Biochemist: The target is a bacterial pyridoxamine 5'-phosphate oxidase N-terminal domain-containing protein: MSDLKHRIYAMGKELQLMNVATVSPDNKPRVRYVAGKMDQELNLRFSTHLSSPKIGHLKANPVVSVTLGASHPGSPQWLQVEGRAEIMTSKEEREAFWFDALGAYFKGPDDPVYCIVLIRPTRIELGSIENPQPEVWQ

The starting binder is an antibody Fv: VH: QVQLVQSGAEVKKPGASVKVSCKASGYIDKGDAFHWVRQAPGQGLEWMGRIAIVNGNTKYAPRLQDRVTMTRDTSTSTVYMELSSLRSEDTAVYYCARSVSRKGDFSYWGQGTTVTVSS VL: DVVMTQSPLSLPVTLGQPASISCKSSQSVLVLYGKILFNWFQQRPGQSPRRLIYEASKRDSGVPDRFSGSGSGTDFTLKISRVEAEDVGVYYCMQQYLGISTFGQGTRLEIK

The two are predicted to dock like this:
């Protein structure tokens, strides 16, 4: 794993709030907070309700932009991710992602409306206050 | 009612480890999680961490993460908490608590396990 | 790290009178899919804790209706409309943020 890949993973590996932007059918940007995390291959996952509008957006246009890695308004670094989304409904994906706070919303890992969105990055920028040019992973 | 039954009291020396068990009556649901919470004498509650039943994933309190390990055995409906490198300030009552997917967080608590760390 | 600050830490109350306990979070408590991840617990002398209130305002099964919870964001309140002898104990607030739980320091309720 390259030094940049390790530093990106370190910023995204823990469950955190992410901002996920989708393109609506009328070509408007839509963004929302989601709870998700990054794996060692730098793929992102978050959970959502199958009937939510973002699922319709992703089925029509899987291109997404994501921000994460900032823990507070003064965070010195952040990640900007461009990628493509896939909606995952398999038992394996739902169980692997499940964490107990989701039980406040879903009936459990087998709830039919519970799904995972897998985002495969095509470009990741590691931005910082100190450097005007981001470091780029592709 | 659902019961959580914990293992008995332990007396340990500094530097040792302790492993406390928590057995649930009946079936553990996939969506369930188990938390460990300790309470030093005369003190408040301190969350130590949790383990998710379906996948075994853990999250630990940052100040304990180097010393705590939580595991589960779904075949016996039992979860475990192991705390290593014990110090006198680890003397406490250790509780397990169950978050049931349909009833929410910390809906059931075990009876507590007293761990005393003394030289 | 989220810090949960309760006030008062000691609360002597006359039987039959109301009681109010405040809990303040160092950051907005997480709302996950419309559910506020904030709870209140009661610990009677010599007993394990029990959950009283979940989702900031919902009473757990078997909790008398004299207990009520309210609040949002960073400020939360537990109220007992008329304190009874069995209400003696320590009350804890707790929040969850993405898998990490944090308790307040506790409020000891006593009959004066």
């Amino acid at each position: 794993m390259s030094d940049l890949k390790h530093r990106i993973y370190a910023m995204g590996k823990e469950l955190q709030l992410m901002n996920v932007a989708t393109v609506s059918p009328d070509n408007k940007p839509r963004v929302r907070y989601v709870a998700g995390k990054m794996d060692q291959e730098l793929n992102l996952r978050f959970s959502t309700h199958l009937s939510s509008p973002k699922i319709g957006h992703l089925k029509a246009n899987p291109v997404v932009s994501v921000t994460l890695g900032a823990s507070h308004p003064g965070s010195p670094q952040w990640l900007q991710v461009e990628g493509r989304a896939e909606i995952m409904t398999s038992k394996e994906e739902r169980e692997a992602f499940w964490f107990d706070a989701l039980g406040a919303y879903f009936k459990g890992p087998d709830d039919p409306v519970y799904c995972i969105v897998l985002i495969r990055p095509t470009r990741i920028e590691l931005g910082s206050i100190e450097n005007p040019q981001p470091e780029v992973w592709q | 009612q659902v019961q959580l039954v914990q293992s008995g009291a332990e007396v340990k020396k500094p530097g040792a480890s302790v492993k406390v068990s928590c057995k649930a009556s009946g079936y553990i649901d996939k969506g369930d999680a188990f938390h460990w919470v300790r309470q030093a004498p005369g003190q408040g509650l301190e969350w130590m961490g949790r383990i998710a039943i379906v996948n075994g994933n853990t999250k630990y309190a940052p100040r304990l993460q180097d010393r705590v390990t939580m595991t589960r055995d779904t075949s016996t409906s039992t979860v475990y908490m192991e705390l290593s490198s014990l110090r006198s300030e680890d003397t406490a009552v250790y509780y397990c608590a169950r978050s049931v997917s349909r009833k929410g967080d910390f809906s059931y608590w075990g009876q507590g396990t007293t761990v005393t760390v003394s030289s | 790290d989220v810090v949960m600050t309760q006030s008062p830490l000691s609360l002597p109350v006359t039987l039959g009178q109301p009681a109010s306990i405040s809990c303040k979070s160092s950051q907005s408590v997480l709302v996950l899919y419309g559910k506020i991840l904030f709870n209140w617990f009661q610990q009677r002398p010599g007993q394990s804790p029990r959950r009283l209130i979940y989702e900031a305002s919902k009473r757990d099964s078997g909790v008398p209706d004299r207990f009520s919870g309210s609040g949002s964001g960073t400020d939360f309140t537990l109220k007992i409309s008329r304190v009874e002898a069995e209400d003696v104990g320590v009350y804890y607030c707790m929040q969850q943020y993405l898998g990490i739980s944090t308790f307040g320091q506790g409020t000891r309720l006593e009959i004066k």

Where do they meet?

Structural biologist: Mainly along target residues 95 to 110. I label antibody residues HC or LC for heavy or light chain, numbered sequentially along each; unlabelled residues are the target's. HC His35 and HC Arg50 meet Asp100, while the light chain reaches Leu15, Ala101, Leu102 and Tyr105. All structures and outcomes here come from prediction, not from measurement.

Biochemist: What happens with HC Ser101→Val and HC Asp105→Ala?

Structural biologist: The modelled interface improves, and this variant becomes the working design. In the third heavy-chain loop, valine rests against Lys107 and Gly108, which serine only grazes. Alanine makes no lasting contact but removes a negative charge near Asp100, and HC Ser99 gains a hydrogen bond to that aspartate. Better packing and less repulsion may both contribute.

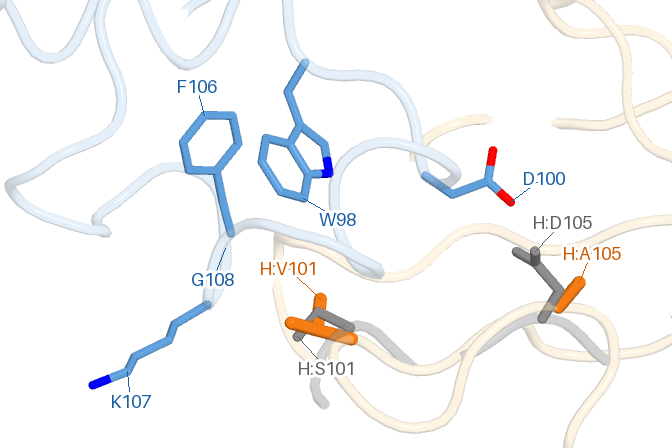
HC Ser101→Val and HC Asp105→Ala near Asp100, Lys107 and Gly108, with old side chains gray, new ones orange and target residues blue. Only one of the repeated predictions is pictured each time, with dashes for its possible hydrogen bonds; the text counts only contacts that most of the models share.

Biochemist: How about HC Ala33→Lys, LC Leu32→Phe and LC Leu98→Met?

Structural biologist: The calculation strongly disfavors them. The original residues lie against Asp100, Ala101 and the Leu15–Gln16 pair, respectively. Longer or bulkier side chains might crowd these spots, but the variant cannot be placed reliably, so its contacts are unknown.

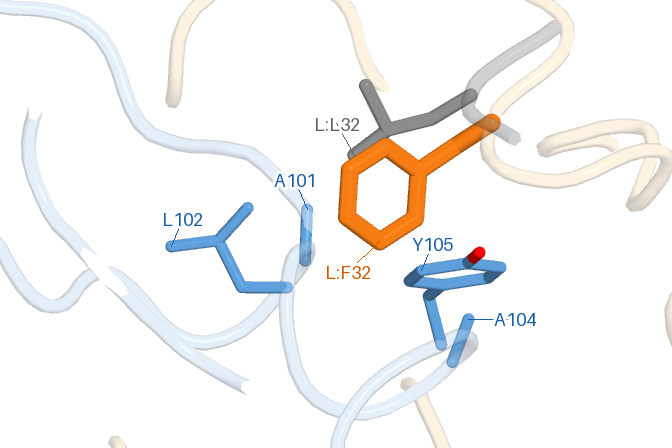
LC Leu32→Phe near Ala101, Leu102 and Tyr105, with the variant overlaid on the earlier design's pose.

Biochemist: And HC Ser99→Arg, HC Val101→Ser and LC Lys35→Val?

Structural biologist: Predicted affinity falls. Arginine forms a salt bridge with Asp100, but the restored serine trades valine's packing for a hydrogen bond to the Lys107 backbone. LC residue 35 shifts from Ala104 to Tyr105, and HC Asn55 loses its bond to the Ala96 backbone. The new charge pair apparently fails to offset the other changes.

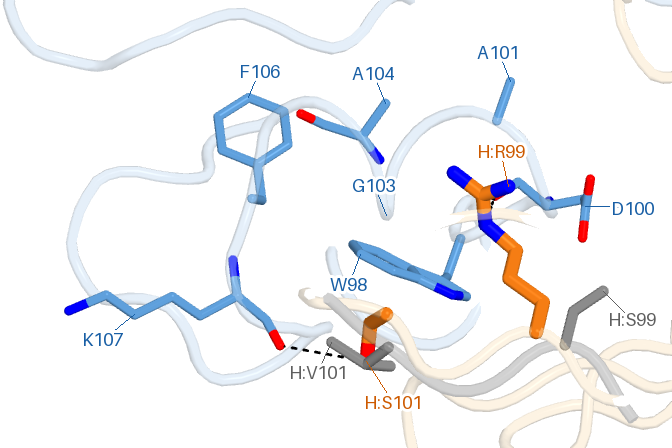
HC Ser99→Arg and HC Val101→Ser beside Asp100, Gly103 and Lys107.

Biochemist: What of HC Gly31→Phe, HC Val54→Tyr and LC Tyr33→Phe?

Structural biologist: Together they are expected to hurt badly. In the working design, the glycine backbone hydrogen-bonds to Trp98, valine sits against Glu95 and Trp98, and tyrosine bonds to the Ser47 backbone while touching Tyr105. Two new rings near Trp98 could be too bulky, though no dependable structure emerges to confirm that.

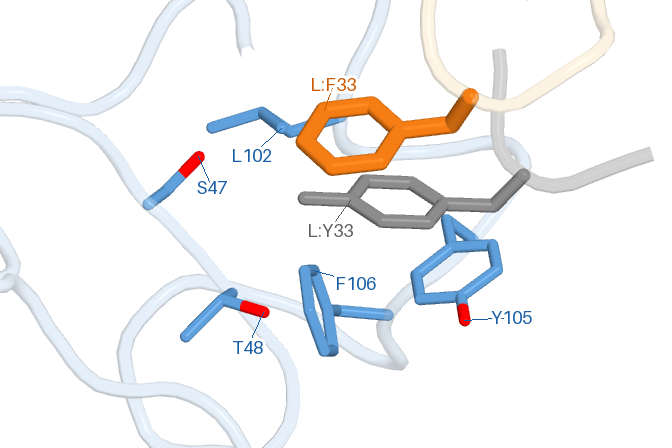
LC Tyr33→Phe with Ser47, Leu102 and Tyr105.

Biochemist: Suppose we take HC Ala52→Val, HC Asn55→His and LC Tyr33→Ile.

Structural biologist: The modelled interface deteriorates sharply, leaving the antibody's placement uncertain. HC Asn55 normally hydrogen-bonds to the backbone of Glu95, Ala96 and Trp98, with HC Ala52 just brushing Trp98. Histidine may not reproduce the amide's geometry, and isoleucine lacks the ring that meets Tyr105, but the effects cannot be separated.

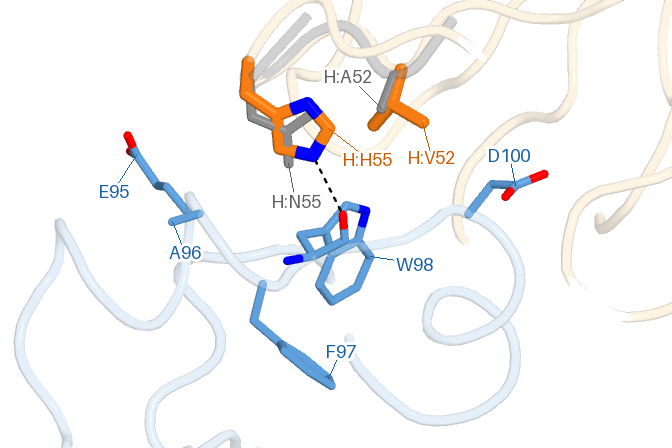
HC Asn55→His and HC Ala52→Val near Glu95, Ala96 and Trp98.

Biochemist: What does HC Asn57→Ile do alone?

Structural biologist: It is predicted to be neutral. Asparagine hydrogen-bonds to the Ala96 backbone, whereas isoleucine hardly reaches that residue. The bond therefore seems dispensable, but with nothing gained, the working design keeps asparagine.

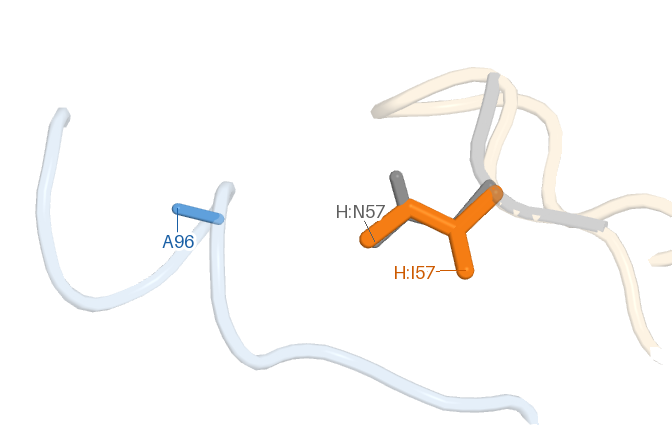
HC Asn57→Ile beside Ala96.

Biochemist: And HC His35→Arg, HC Lys59→Asn and LC Tyr33→Leu?

Structural biologist: Predicted affinity falls steeply. Arginine turns histidine's hydrogen bond with Asp100 into a salt bridge, while asparagine gives up lysine's salt bridge to Glu14. Leucine still touches Tyr105 and bonds to it through its own backbone, but loses the Ser47 link. Again, extra positive charge at Asp100 does not rescue a combination.

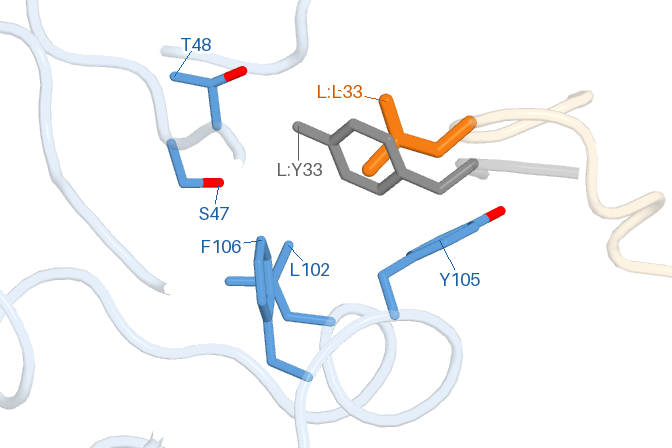
LC Tyr33→Leu among Ser47, Tyr105 and Phe106.

Biochemist: How do LC Leu32→His and LC Tyr33→Asn fare?

Structural biologist: The pair is predicted to be deleterious. Histidine lies against Tyr105 instead of leucine's partner Ala101, and asparagine keeps neither of tyrosine's contacts, with Ser47 or Tyr105. Polar side chains probably cover this largely hydrophobic patch less well.

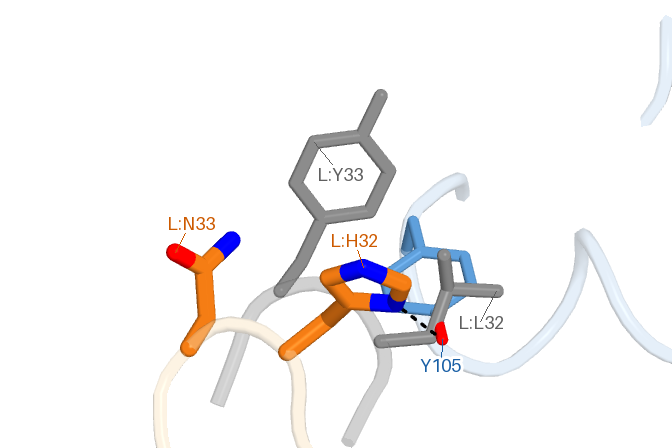
LC Leu32→His and LC Tyr33→Asn near Tyr105, with the old binder overlaid on the new pose.

Biochemist: What about HC Gly31→Asp with LC Tyr33→Met?

Structural biologist: That variant is heavily disfavored by the calculation, and its binding geometry is unresolved. Aspartate adds a negative side chain where glycine approaches Trp98, in an acidic stretch of the target. Methionine replaces the rigid ring beside Tyr105 with a flexible chain. Either could be costly.

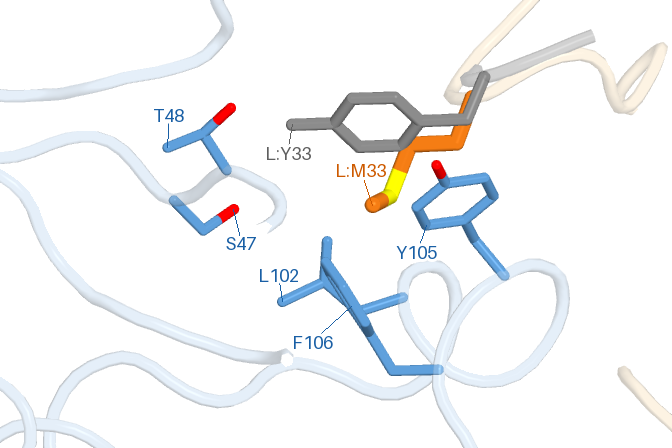
LC Tyr33→Met near Ser47 and Tyr105, with the variant superimposed on the earlier design's pose.

Biochemist: And HC Asn57→Ile with LC Tyr33→Phe?

Structural biologist: Predicted affinity is essentially unchanged, so neither is adopted here. Isoleucine again only skims Ala96. Phenylalanine, lacking the hydroxyl, loses the Ser47 bond but nestles among Thr48, Leu102, Tyr105 and Phe106, while LC Leu32 gains contact with Phe99. Packing plausibly compensates for the bond. This also points to the heavy-chain rings as the trouble in the earlier variant containing this phenylalanine.

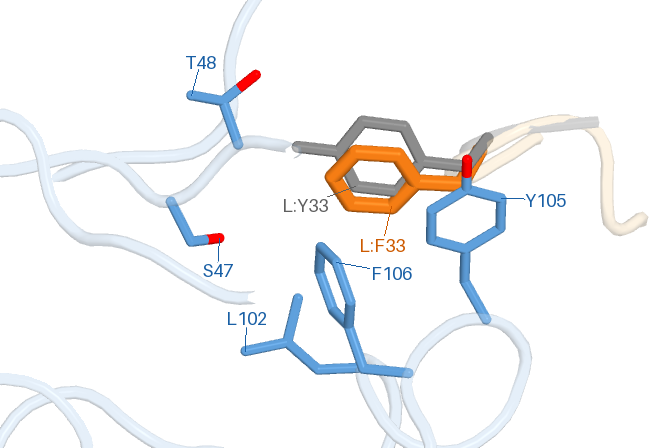
LC Tyr33→Phe among Thr48, Leu102, Tyr105 and Phe106.

Biochemist: What comes of HC Val54→Lys, HC Arg102→Leu and LC Leu98→Trp?

Structural biologist: They are predicted to be severely deleterious. They alter the residues that meet Glu95 and Trp98, Lys107, and Leu15 and Gln16, respectively. With three areas changed and no trustworthy arrangement of the complex, the contacts cannot identify a cause.

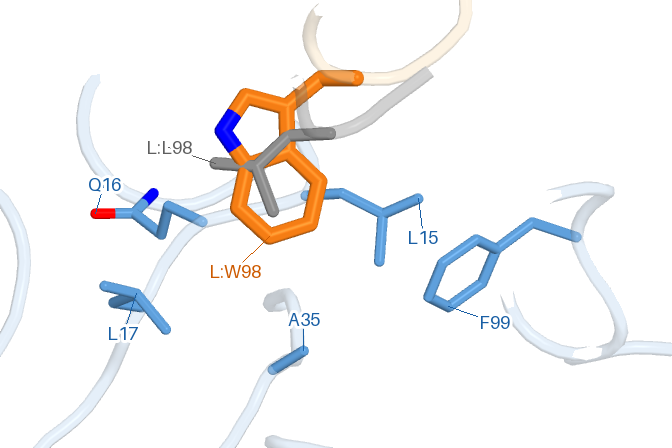
LC Leu98→Trp beside Leu15, Gln16 and Leu17.

Biochemist: Consider LC Leu32→Trp, LC Tyr33→Leu and LC Tyr97→Glu.

Structural biologist: The modelled interface deteriorates. Tryptophan exchanges the Ala101 contact for packing and a backbone hydrogen bond with Tyr105. The new leucine also touches Tyr105 but lacks the Ser47 bond, and glutamate loses tyrosine's faint contact with Leu17. Concentrating on Tyr105 may be a poor substitute for broader coverage.

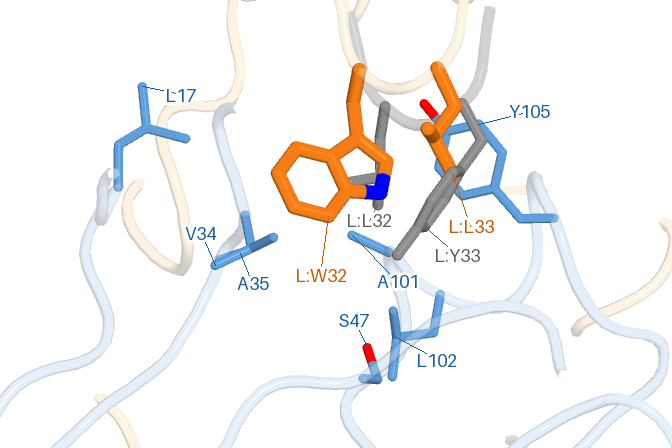
LC Leu32→Trp and LC Tyr33→Leu with Ser47, Ala101 and Tyr105.

Biochemist: What about HC Ala52→Leu and LC Leu37→Trp?

Structural biologist: They are expected neither to help nor to hurt, and the working design stands. Both reach further than the originals: leucine to Phe99 and Asp100, tryptophan to Ala101 and Ala104. LC Tyr33 also picks up Leu102. However, HC Asn55 loses its Ala96 bond and HC Ser99 lets go of Asp100, so gains and losses seem to cancel.

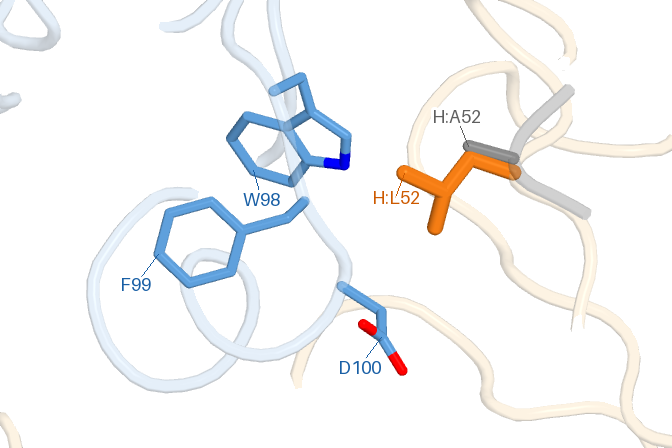
HC Ala52→Leu near Trp98, Phe99 and Asp100.

Biochemist: And HC Ile53→Val, HC Ser107→Leu and LC Tyr33→Phe?

Structural biologist: The calculation favors this variant, and all three replacements enter the working design. Phenylalanine again trades the Ser47 bond for a seat among Thr48, Leu102, Tyr105 and Phe106, with LC Leu32 reaching Phe99. Yet those same changes appear in a neutral variant, and neither heavy-chain position steadily touches the target before or after. The contacts leave the gain unexplained.

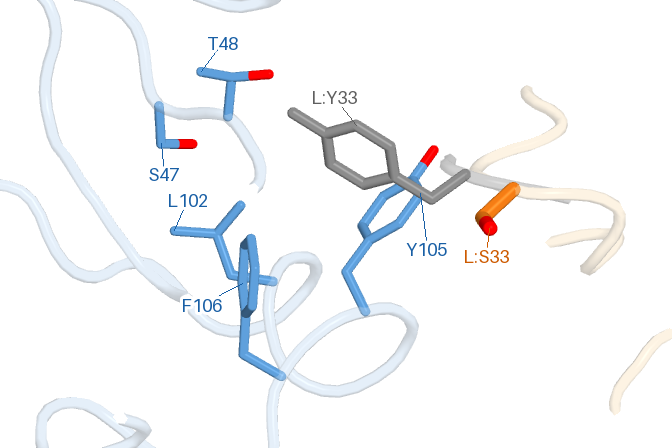
LC Tyr33→Ser with Ser47, Leu102 and Tyr105.

Biochemist: Before that variant comes HC Ala33→Tyr with LC Tyr33→Ser, made on the design that still has LC Tyr33. How does it compare with that design?

Structural biologist: Predicted affinity falls a long way, and no reliable complex emerges. Tyrosine may be too large for alanine's place against Asp100, while serine removes the ring beside Tyr105. Neither is kept, so HC Ile53→Val, HC Ser107→Leu and LC Tyr33→Phe are added to an unchanged parent.

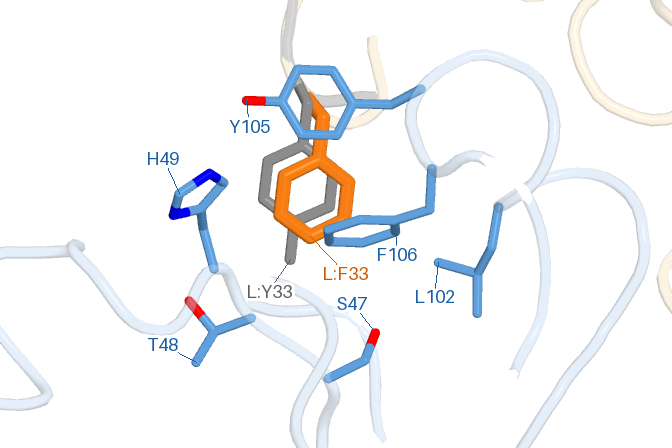
LC Tyr33→Phe with Thr48, His49, Leu102, Tyr105 and Phe106.

Biochemist: With those three in place, what does LC Leu30→Trp do?

Structural biologist: Predicted affinity rises, and tryptophan joins the working design. Leucine only grazes Leu17, whereas the larger indole lies against Ala35 and Phe99. As the sole replacement it earns the credit, probably by covering hydrophobic surface beyond leucine's reach.

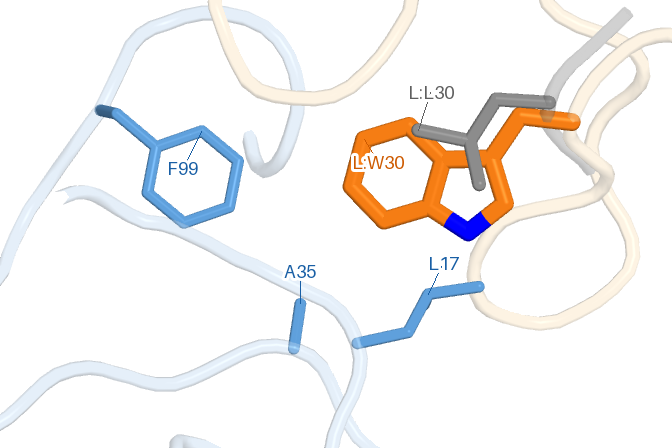
LC Leu30→Trp near Leu17, Ala35 and Phe99.

Biochemist: And LC Leu98→Ile?

Structural biologist: It is expected to hurt, so leucine stays. Leucine spans Leu15, Gln16 and Leu17, while isoleucine retains only the first two. The isomers are equal in size, which suggests that branching nearer the backbone fits this surface less well.

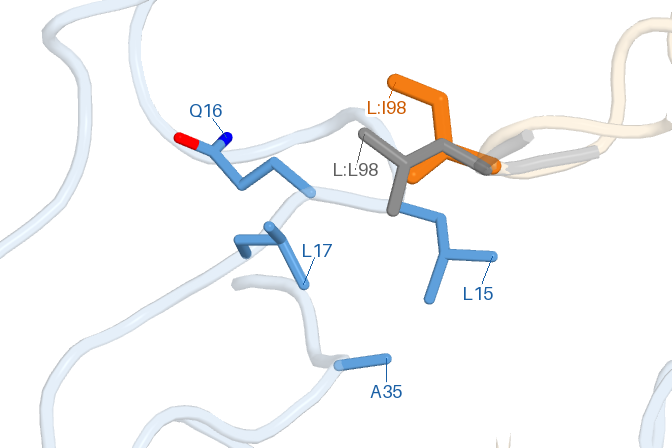
LC Leu98→Ile beside Leu15, Gln16 and Leu17.

Biochemist: Which design is best overall?

Structural biologist: The one carrying HC Ile53→Val, HC Ser101→Val, HC Asp105→Ala, HC Ser107→Leu, LC Leu30→Trp and LC Tyr33→Phe. The calculation favors it greatly over the start and models its interface with confidence: VH: QVQLVQSGAEVKKPGASVKVSCKASGYIDKGDAFHWVRQAPGQGLEWMGRIAVVNGNTKYAPRLQDRVTMTRDTSTSTVYMELSSLRSEDTAVYYCARSVVRKGAFLYWGQGTTVTVSS VL: DVVMTQSPLSLPVTLGQPASISCKSSQSVWVLFGKILFNWFQQRPGQSPRRLIYEASKRDSGVPDRFSGSGSGTDFTLKISRVEAEDVGVYYCMQQYLGISTFGQGTRLEIK

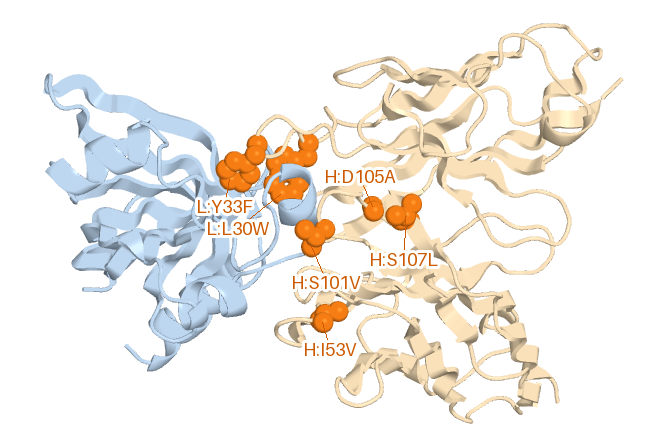
The whole final complex, with the target pale blue, the binder pale orange and side chains that differ from the start as orange spheres.

Biochemist: So what does this target want from a binder?

Structural biologist: The predictions favor a polar grip from the heavy chain beside hydrophobic coverage from the light chain. Asp100 takes a salt bridge from HC Arg50 and hydrogen bonds from HC His35 and HC Ser99, with small HC Ala33 alongside and no acid at HC position 105. HC Gly31, HC Val54 and the amide of HC Asn55 follow the Glu95–Trp98 stretch. HC Lys30 pairs with Glu95 and Asp110, HC Lys59 pairs with Glu14, and HC Val101 covers Lys107 and Gly108.

In the light chain, they favor tryptophan at 30 against Ala35 and Phe99, leucine at 32, an aromatic ring at 33 beside Tyr105, and leucine over isoleucine at 98. They disfavor variants that make LC positions 32 and 33 polar, enlarge HC positions 31, 33 or 54, or add arginines around Asp100, though those cautions rest on combined replacements.